# Minibinder substitutions against a Pam3 gp18 domain protein

The target was the cyanophage baseplate Pam3 plug gp18 domain-containing protein from Enterobacteriaceae.

Target sequence: MKVIPLKQFPRQSFSVVLENSLYELSLKECNGIMAVTVVRDGETIVSNRRAVAGAPVIPSRYLNSGNFFILTNNDALPYYTEFEGSNVFVWMTNEEIDNA

Starting minibinder: NNSAFGGGGLGITYKVSVEDIIIVFRRIVREDPKYSLEEARAKIAEYEQLMKLQGISKKEIRRVLKELRDAFEEAKAQ

Folding the sequences together gives this model.
């Protein structure tokens, strides 16, 4: 499991290499929720999906790899004001997900 | 990636807007009365490098840095 540091901003994007794929992530605030966009090796696999505590970000139909999760206190709705506090963004391998 | 400034141990380089940098810094200094001058200078330096890595012009960087310093001074005067 890898913790991916988020900045405490209403809009941010970044790239990270995980399991030999280039992931381009965007998190954007929209009316009290965070929306996540994931581009993997140039292909958009998630577009403006509502972030939900503890739910996988990437839909199962795109998986042959690990996934991202936002962990919160008591499954509170993820929000950027908590990105350097109670909200923790993580990458988990398929093995880690299966053993969780 | 050699950017220890941008993303911790994963080599992440973040992209954020200058408007959001100003808004977020104002929140930090207004909501934390223990936020020190040393902490403010370090955060401002972090934001300066973030703007440089994104290719923000020197003129715009100077404008933003002034707004951040002014926001800290305003928060301390309250």
């Amino acid at each position: 499991m890898k913790v991916i540091p988020l900045k405490q901003f209403p809009r941010q994007s970044f790239s990270v290499v995980l399991e030999n794929s280039l992931y381009e992530l965007s998190l954007k605030e929209c009316n009290g929720i965070m929306a996540v966009t994931v581009v993997r090796d140039g292909e958009t696999i998630v577009s403006n999906r509502r972030a939900v505590a503890g739910a996988p970000v990437i839909p199962s139909r795109y998986l042959n790899s690990g996934n991202f999760f936002i962990l919160t206190n008591n499954d509170a709705l993820p929000y950027y004001t908590e990105f350097e506090g109670s909200n923790v963004f993580v990458w988990m391998t398929n093995e880690e997900i299966d053993n969780a | 990636n050699n950017s220890a400034f941008g993303g911790g141990g994963l080599g992440i380089t973040y992209k954020v807007s200058v408007e959001d940098i100003i808004i977020v810094f104002r929140r930090i200094v207004r909501e934390d009365p223990k936020y020190s001058l040393e902490e403010a200078r370090a955060k401002i330096a972090e934001y300066e490098q973030l703007m440089k890595l994104q290719g923000i012009s020197k003129k715009e960087i100077r404008r933003v840095l002034k707004e951040l310093r002014d926001a800290f001074e305003e928060a301390k005067a309250q």

All structures and effects on binding described here were computed predictions, and none was measured.

## L50M

Binder L50, in helix 2, had no consistent contact with the target. Summed up briefly, the prediction for L50M was far better binding, and this mutant became the best design so far. M50 packed against target K7, while binder D20 gained contact with target F9 and binder K43 formed a salt bridge with target E84. The longer, flexible methionine probably reached the hydrocarbon part of the lysine where leucine could not.

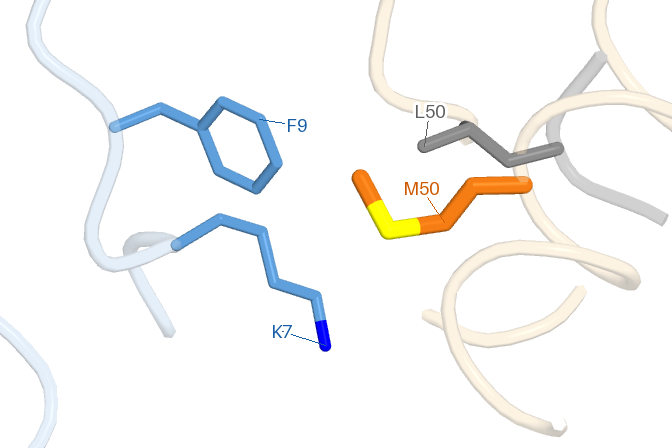
L50M beside target K7 and F9, with the old side chain in gray, the new one in orange and target residues in blue. The close-ups each come from a single predicted structure, whose polar contacts are dashed; only those that persist from model to model count as bonds in the text.

## T13S

Binder loop residue T13 only grazed target S13 and F14. Under T13S, the modelled interaction was disfavoured, and threonine stayed. Serine made the same faint contacts, so these did not explain the loss. Threonine's β-branch may have helped keep the loop extended.

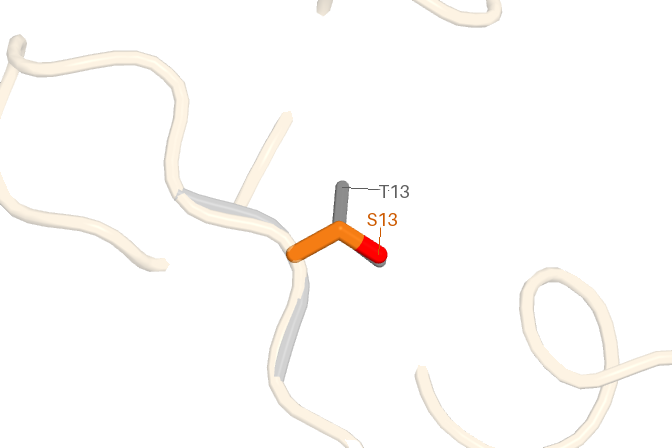
Close-up of the binder's T13S substitution.

## Y14N

Binder Y14, in the same loop, hydrogen-bonded to the backbone of target P5 and lay against target P5, K7 and F14. Relative to the best design so far, Y14N sharply lowered the predicted affinity and was dropped. Asparagine kept the backbone bond and the K7 contact and added a hydrogen bond to target Q12, but lost the packing against P5 and F14. Binder D20 also lost contact with target P10. An extra polar contact apparently could not replace the ring.

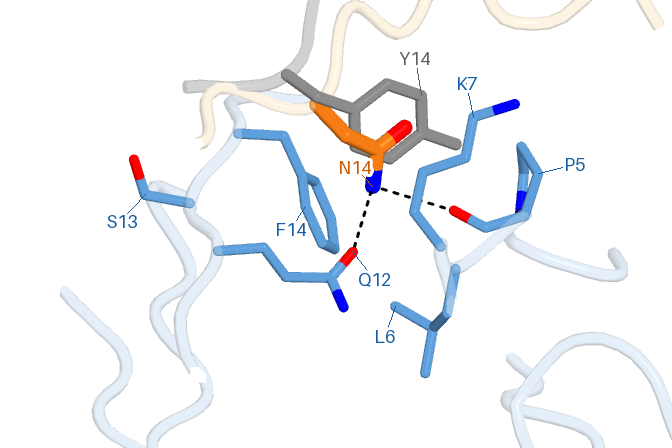
Y14N with target P5, K7, Q12 and F14.

## Y14F

This substitution removed only the hydroxyl from binder Y14, the residue bonded to the backbone of target P5. As I read the prediction, Y14F was a large loss for binding, so tyrosine stayed. Phenylalanine sat against target P5, L6, K7 and F14 but made no hydrogen bond. Together with Y14N, this suggested that the site needed both a ring and a donor, which tyrosine supplies in one side chain.

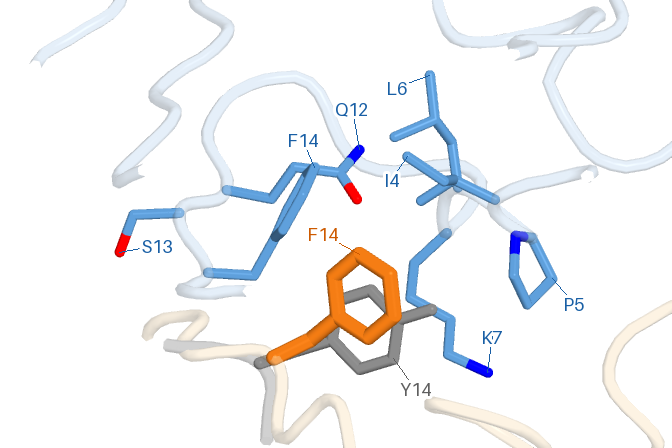
Y14F with target P5, L6, K7 and F14.

## V16F and I21W

Binder loop residue V16 touched target F9 and Q12, and binder I21, in helix 1, also leaned on F9. V16F with I21W was expected to weaken binding greatly and was set aside. Both aromatics kept those contacts, and F16 also reached target K7. However, two salt bridges disappeared, binder K43 to target E84 and binder E46 to target K7. The added bulk around F9 may have displaced helix 2, though neither substitution was tested alone.

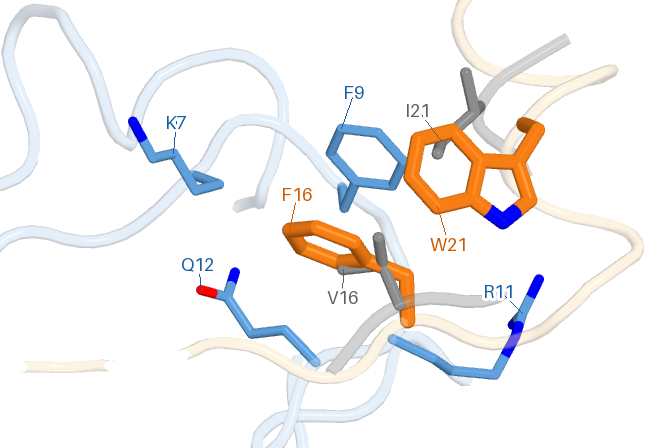
V16F and I21W with target K7, F9, R11 and Q12.

## V16Y and D20E

Binder V16 rested on target F9 and Q12, while binder D20, in helix 1, touched target F9 and P10 and formed a salt bridge with target R11. The computed verdict on V16Y with D20E, in short, was far worse, and neither was kept. The mutant could not be placed reliably on the target. Its charge was unchanged, so crowding by larger side chains was one possible cause.

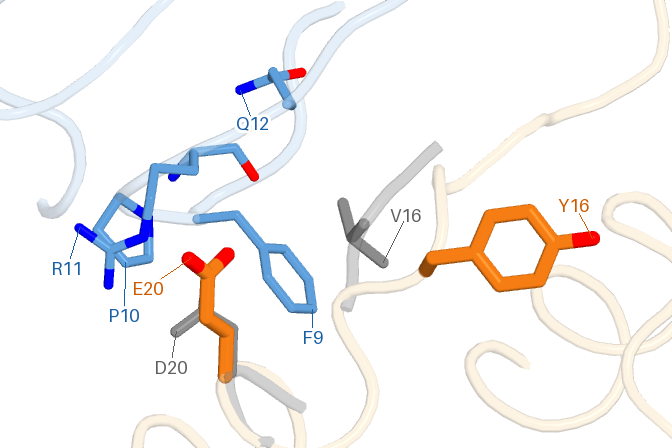
V16Y and D20E laid onto the earlier design's pose, with target F9, P10, R11 and Q12.

## I12F and M50E

Binder loop residue I12 contacted target F14, and binder M50 lay along target K7. With I12F and M50E in place, the predicted interaction was strongly disfavoured, and the pair was dropped. No trustworthy binding arrangement emerged. Glutamate might have paired with the lysine, but it also removed hydrophobic surface and put another negative charge near binder E46. The bulkier F12 could equally have been responsible.

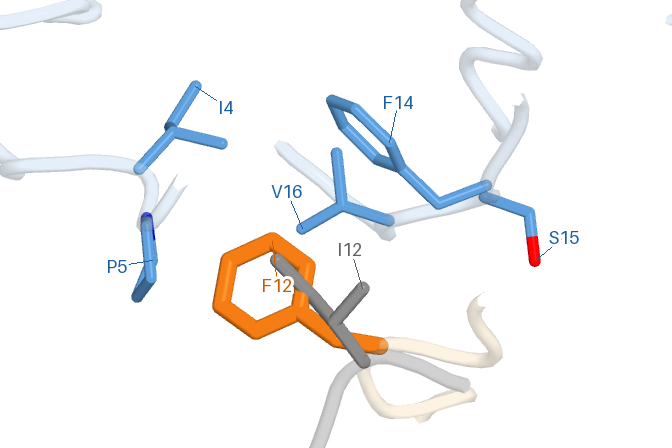
I12F with target I4, P5, F14 and V16.

## Y14Q and R27Y

Binder Y14 held target P5, K7 and F14, whereas binder R27, in helix 1, only brushed target Y80. Against the best design so far, Y14Q with R27Y had much lower predicted affinity and was not retained. Its position on the target was too uncertain to assign contacts. Losing the tyrosine seemed a sufficient explanation, which left the effect of R27Y unknown.

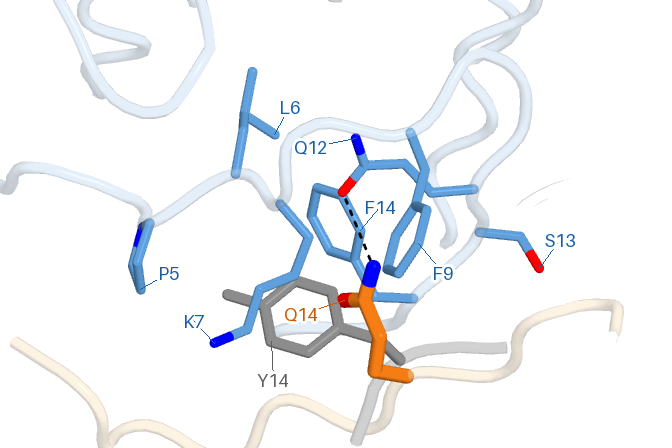
Y14Q with target P5, K7, Q12 and F14.

## Y14K and I21M

Binder Y14 supplied a ring and a hydrogen bond at target P5, and binder I21 contacted target F9. To my eye, the prediction for Y14K with I21M was a heavy loss for binding, and both were discarded. There was no dependable model of the complex. Lysine lacked the ring and may have been repelled by target K7, but the share of I21M could not be separated.

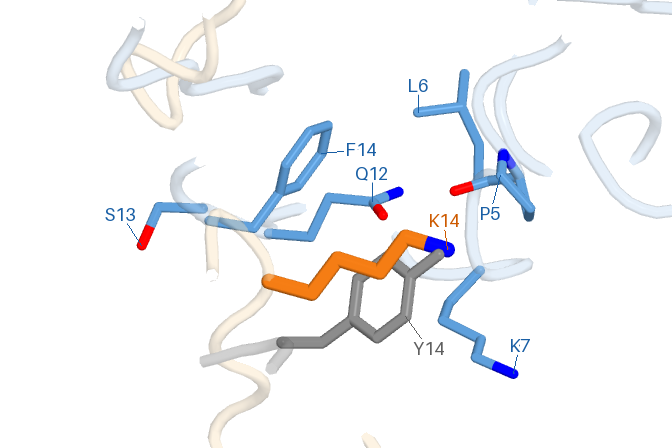
Y14K laid onto the earlier design's pose, with target P5, K7, Q12 and F14.

## D20S and M50V

Binder D20 paired with target R11 and touched target F9 and P10, while binder M50 contacted target K7. D20S with M50V was expected to weaken binding severely and was not carried forward. The binding geometry was unresolved. Serine could not form the salt bridge, and valine was probably too short to reach K7, so either could have contributed.

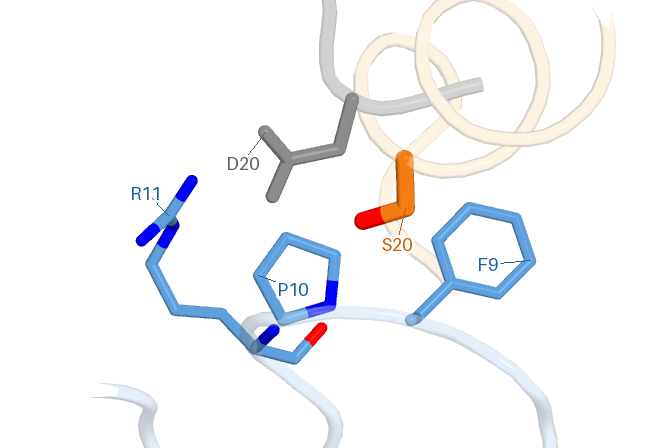
D20S laid onto the earlier design's pose, with target F9, P10 and R11.

## V24A and E46D

Binder V24, in helix 1, touched target F9. Binder E46, in helix 2, formed a salt bridge with target K7 while sitting near the like-charged target E84. Put briefly, V24A with E46D was predicted to bind far worse, and it was dropped. Both shorter residues kept their partners, F9 and K7, and binder R27 gained contacts with target Y79 and T81. However, binder K15 lost its backbone hydrogen bond to target S13, binder V16 left target Q12 and binder D20 left target F9. The binder may have shifted at the expense of its loop.

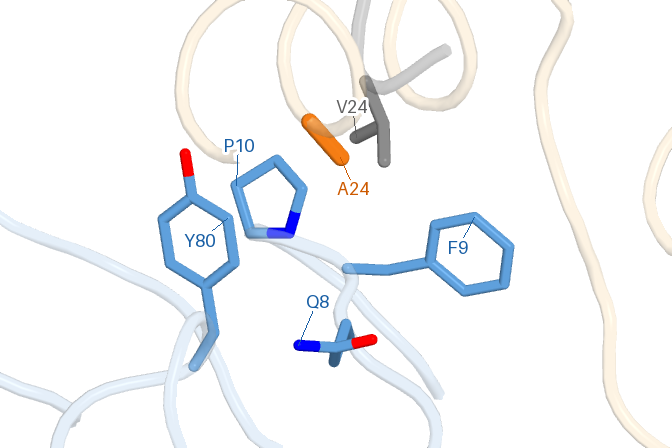
V24A with target Q8, F9, P10 and Y80.

## L10F and V16Y

In the binder loop, L10 lay against target I4, and V16 against target F9 and Q12. Under L10F with V16Y, the computed interaction was heavily disfavoured, and neither was adopted. No reliable placement was found. Every mutant with an aromatic at binder position 16 had fared badly, hinting at limited room, although each carried a second substitution.

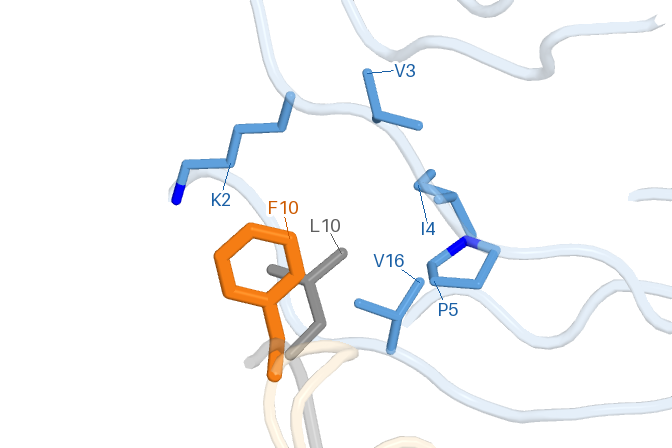
L10F with target K2, V3, I4, P5 and V16.

## V16N and I28D

Binder V16 packed against target F9 and Q12, while binder I28, in helix 1, scarcely reached target Q8. Compared with the best design so far, V16N with I28D greatly lowered the modelled affinity and was rejected. The complex was too uncertain to interpret in detail. Asparagine may have been too polar beside F9, or aspartate may have destabilised the helix.

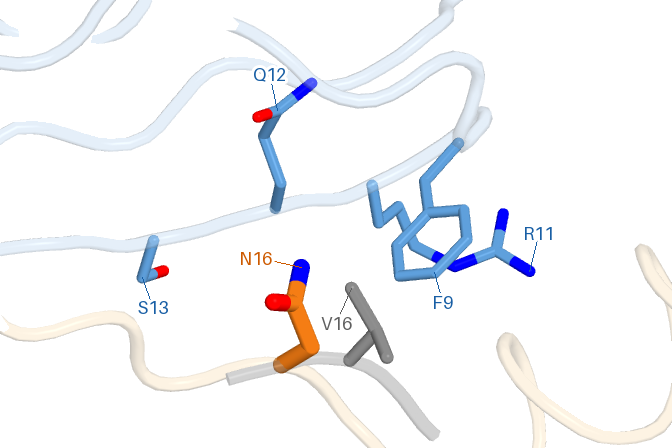
V16N with target F9, R11, Q12 and S13.

## G8N and T13V

Binder loop residue G8 had no lasting target contact, and binder T13 skimmed target S13 and F14. The way I saw it, G8N with T13V was a predicted gain for binding, and it became the best design so far. N8 just grazed target P5, V13 made the same light contacts as threonine, and binder M50 gained packing against target F9. Direct contacts explained little. A preference for a β-branched residue that favours an extended backbone would fit both this result and T13S, but G8N could also have contributed.

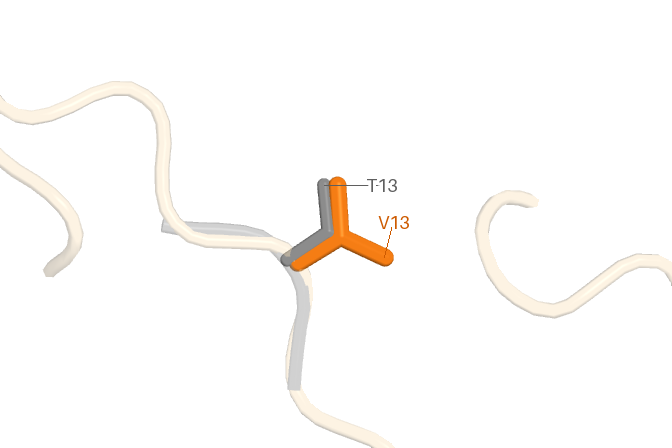
Close-up of the binder's T13V substitution.

## I23M and R27M

In binder helix 1, I23 made no regular contact with the target, while R27 now hydrogen-bonded to target Y80. I23M with R27M was expected to improve binding, and both were carried forward. M23 reached target P10, and M27 exchanged the Y80 bond for packing against target T81. Binder D20 lost its contact with target F9. The flexible methionines probably widened the helix's hydrophobic footprint, though neither could be credited alone.

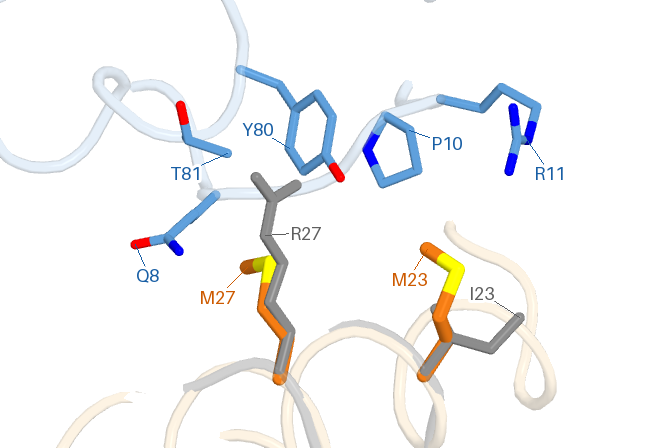
I23M and R27M with target P10, R11, Y80 and T81.

## A4G and Y47V

Binder loop residue A4 had no stable target contact, and binder Y47, in helix 2, rested on target F9. In a word, the prediction for A4G with Y47V was worse, and the pair was not kept. G4 likewise made no consistent contact, V47 hardly reached F9, and binder M27 lost target T81. Reduced cover over F9 was the likelier cause, although glycine may also have loosened the loop.

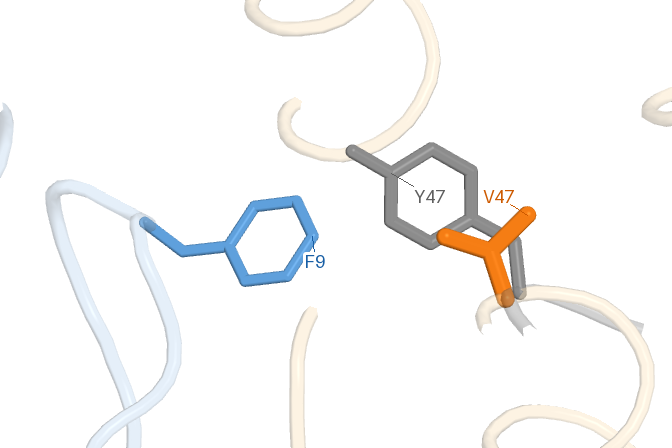
Y47V with target F9.

## K15H and V24Q

Binder loop residue K15 shared a backbone hydrogen bond with target S13, and binder V24 touched target Q8 and F9. Under K15H with V24Q, the predicted interaction was disfavoured, and both were dropped. The new residues kept those contacts, and only the packing of binder M27 against target T81 was lost. The contacts gave no clear explanation, though polar glutamine may have suited F9 less well than valine.

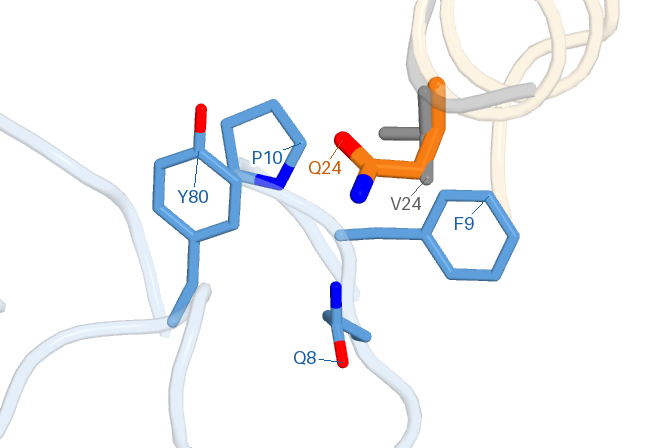
V24Q with target Q8, F9, P10 and Y80.

## The design with G8N, T13V, I23M, R27M and L50M

The best design overall carried these five substitutions and was predicted to bind far better than the start, with a confidently modelled interface.

Final sequence: NNSAFGGNGLGIVYKVSVEDIIMVFRMIVREDPKYSLEEARAKIAEYEQMMKLQGISKKEIRRVLKELRDAFEEAKAQ

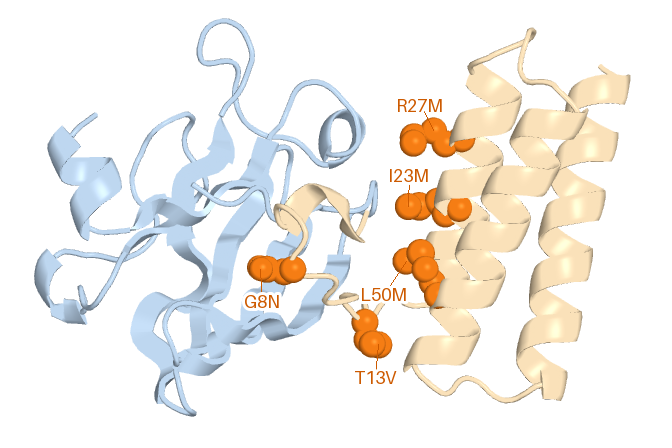
The whole final complex, with the target in pale blue, the binder in pale orange and side chains that differ from the start as orange spheres.

## What this target wants from a binder

The predictions favoured a close hydrophobic fit around target F9, built from binder V16, I21, V24, Y47 and M50, with M50 also reaching target K7. In the binder loop, they favoured tyrosine at 14 for both its ring and its bond to target P5, alongside a β-branched residue at 13 and backbone pairing between K15 and target S13. Methionines at binder positions 23 and 27, tested together, extended the packing to target P10 and T81. Salt bridges from binder D20, K43 and E46 to target R11, E84 and K7, respectively, bordered the interface.

The clearest change to avoid was replacing binder Y14. On the less direct evidence of paired substitutions, the predictions also disfavoured aromatic or polar residues at binder position 16, and smaller or more polar side chains at 24, 47 and 50.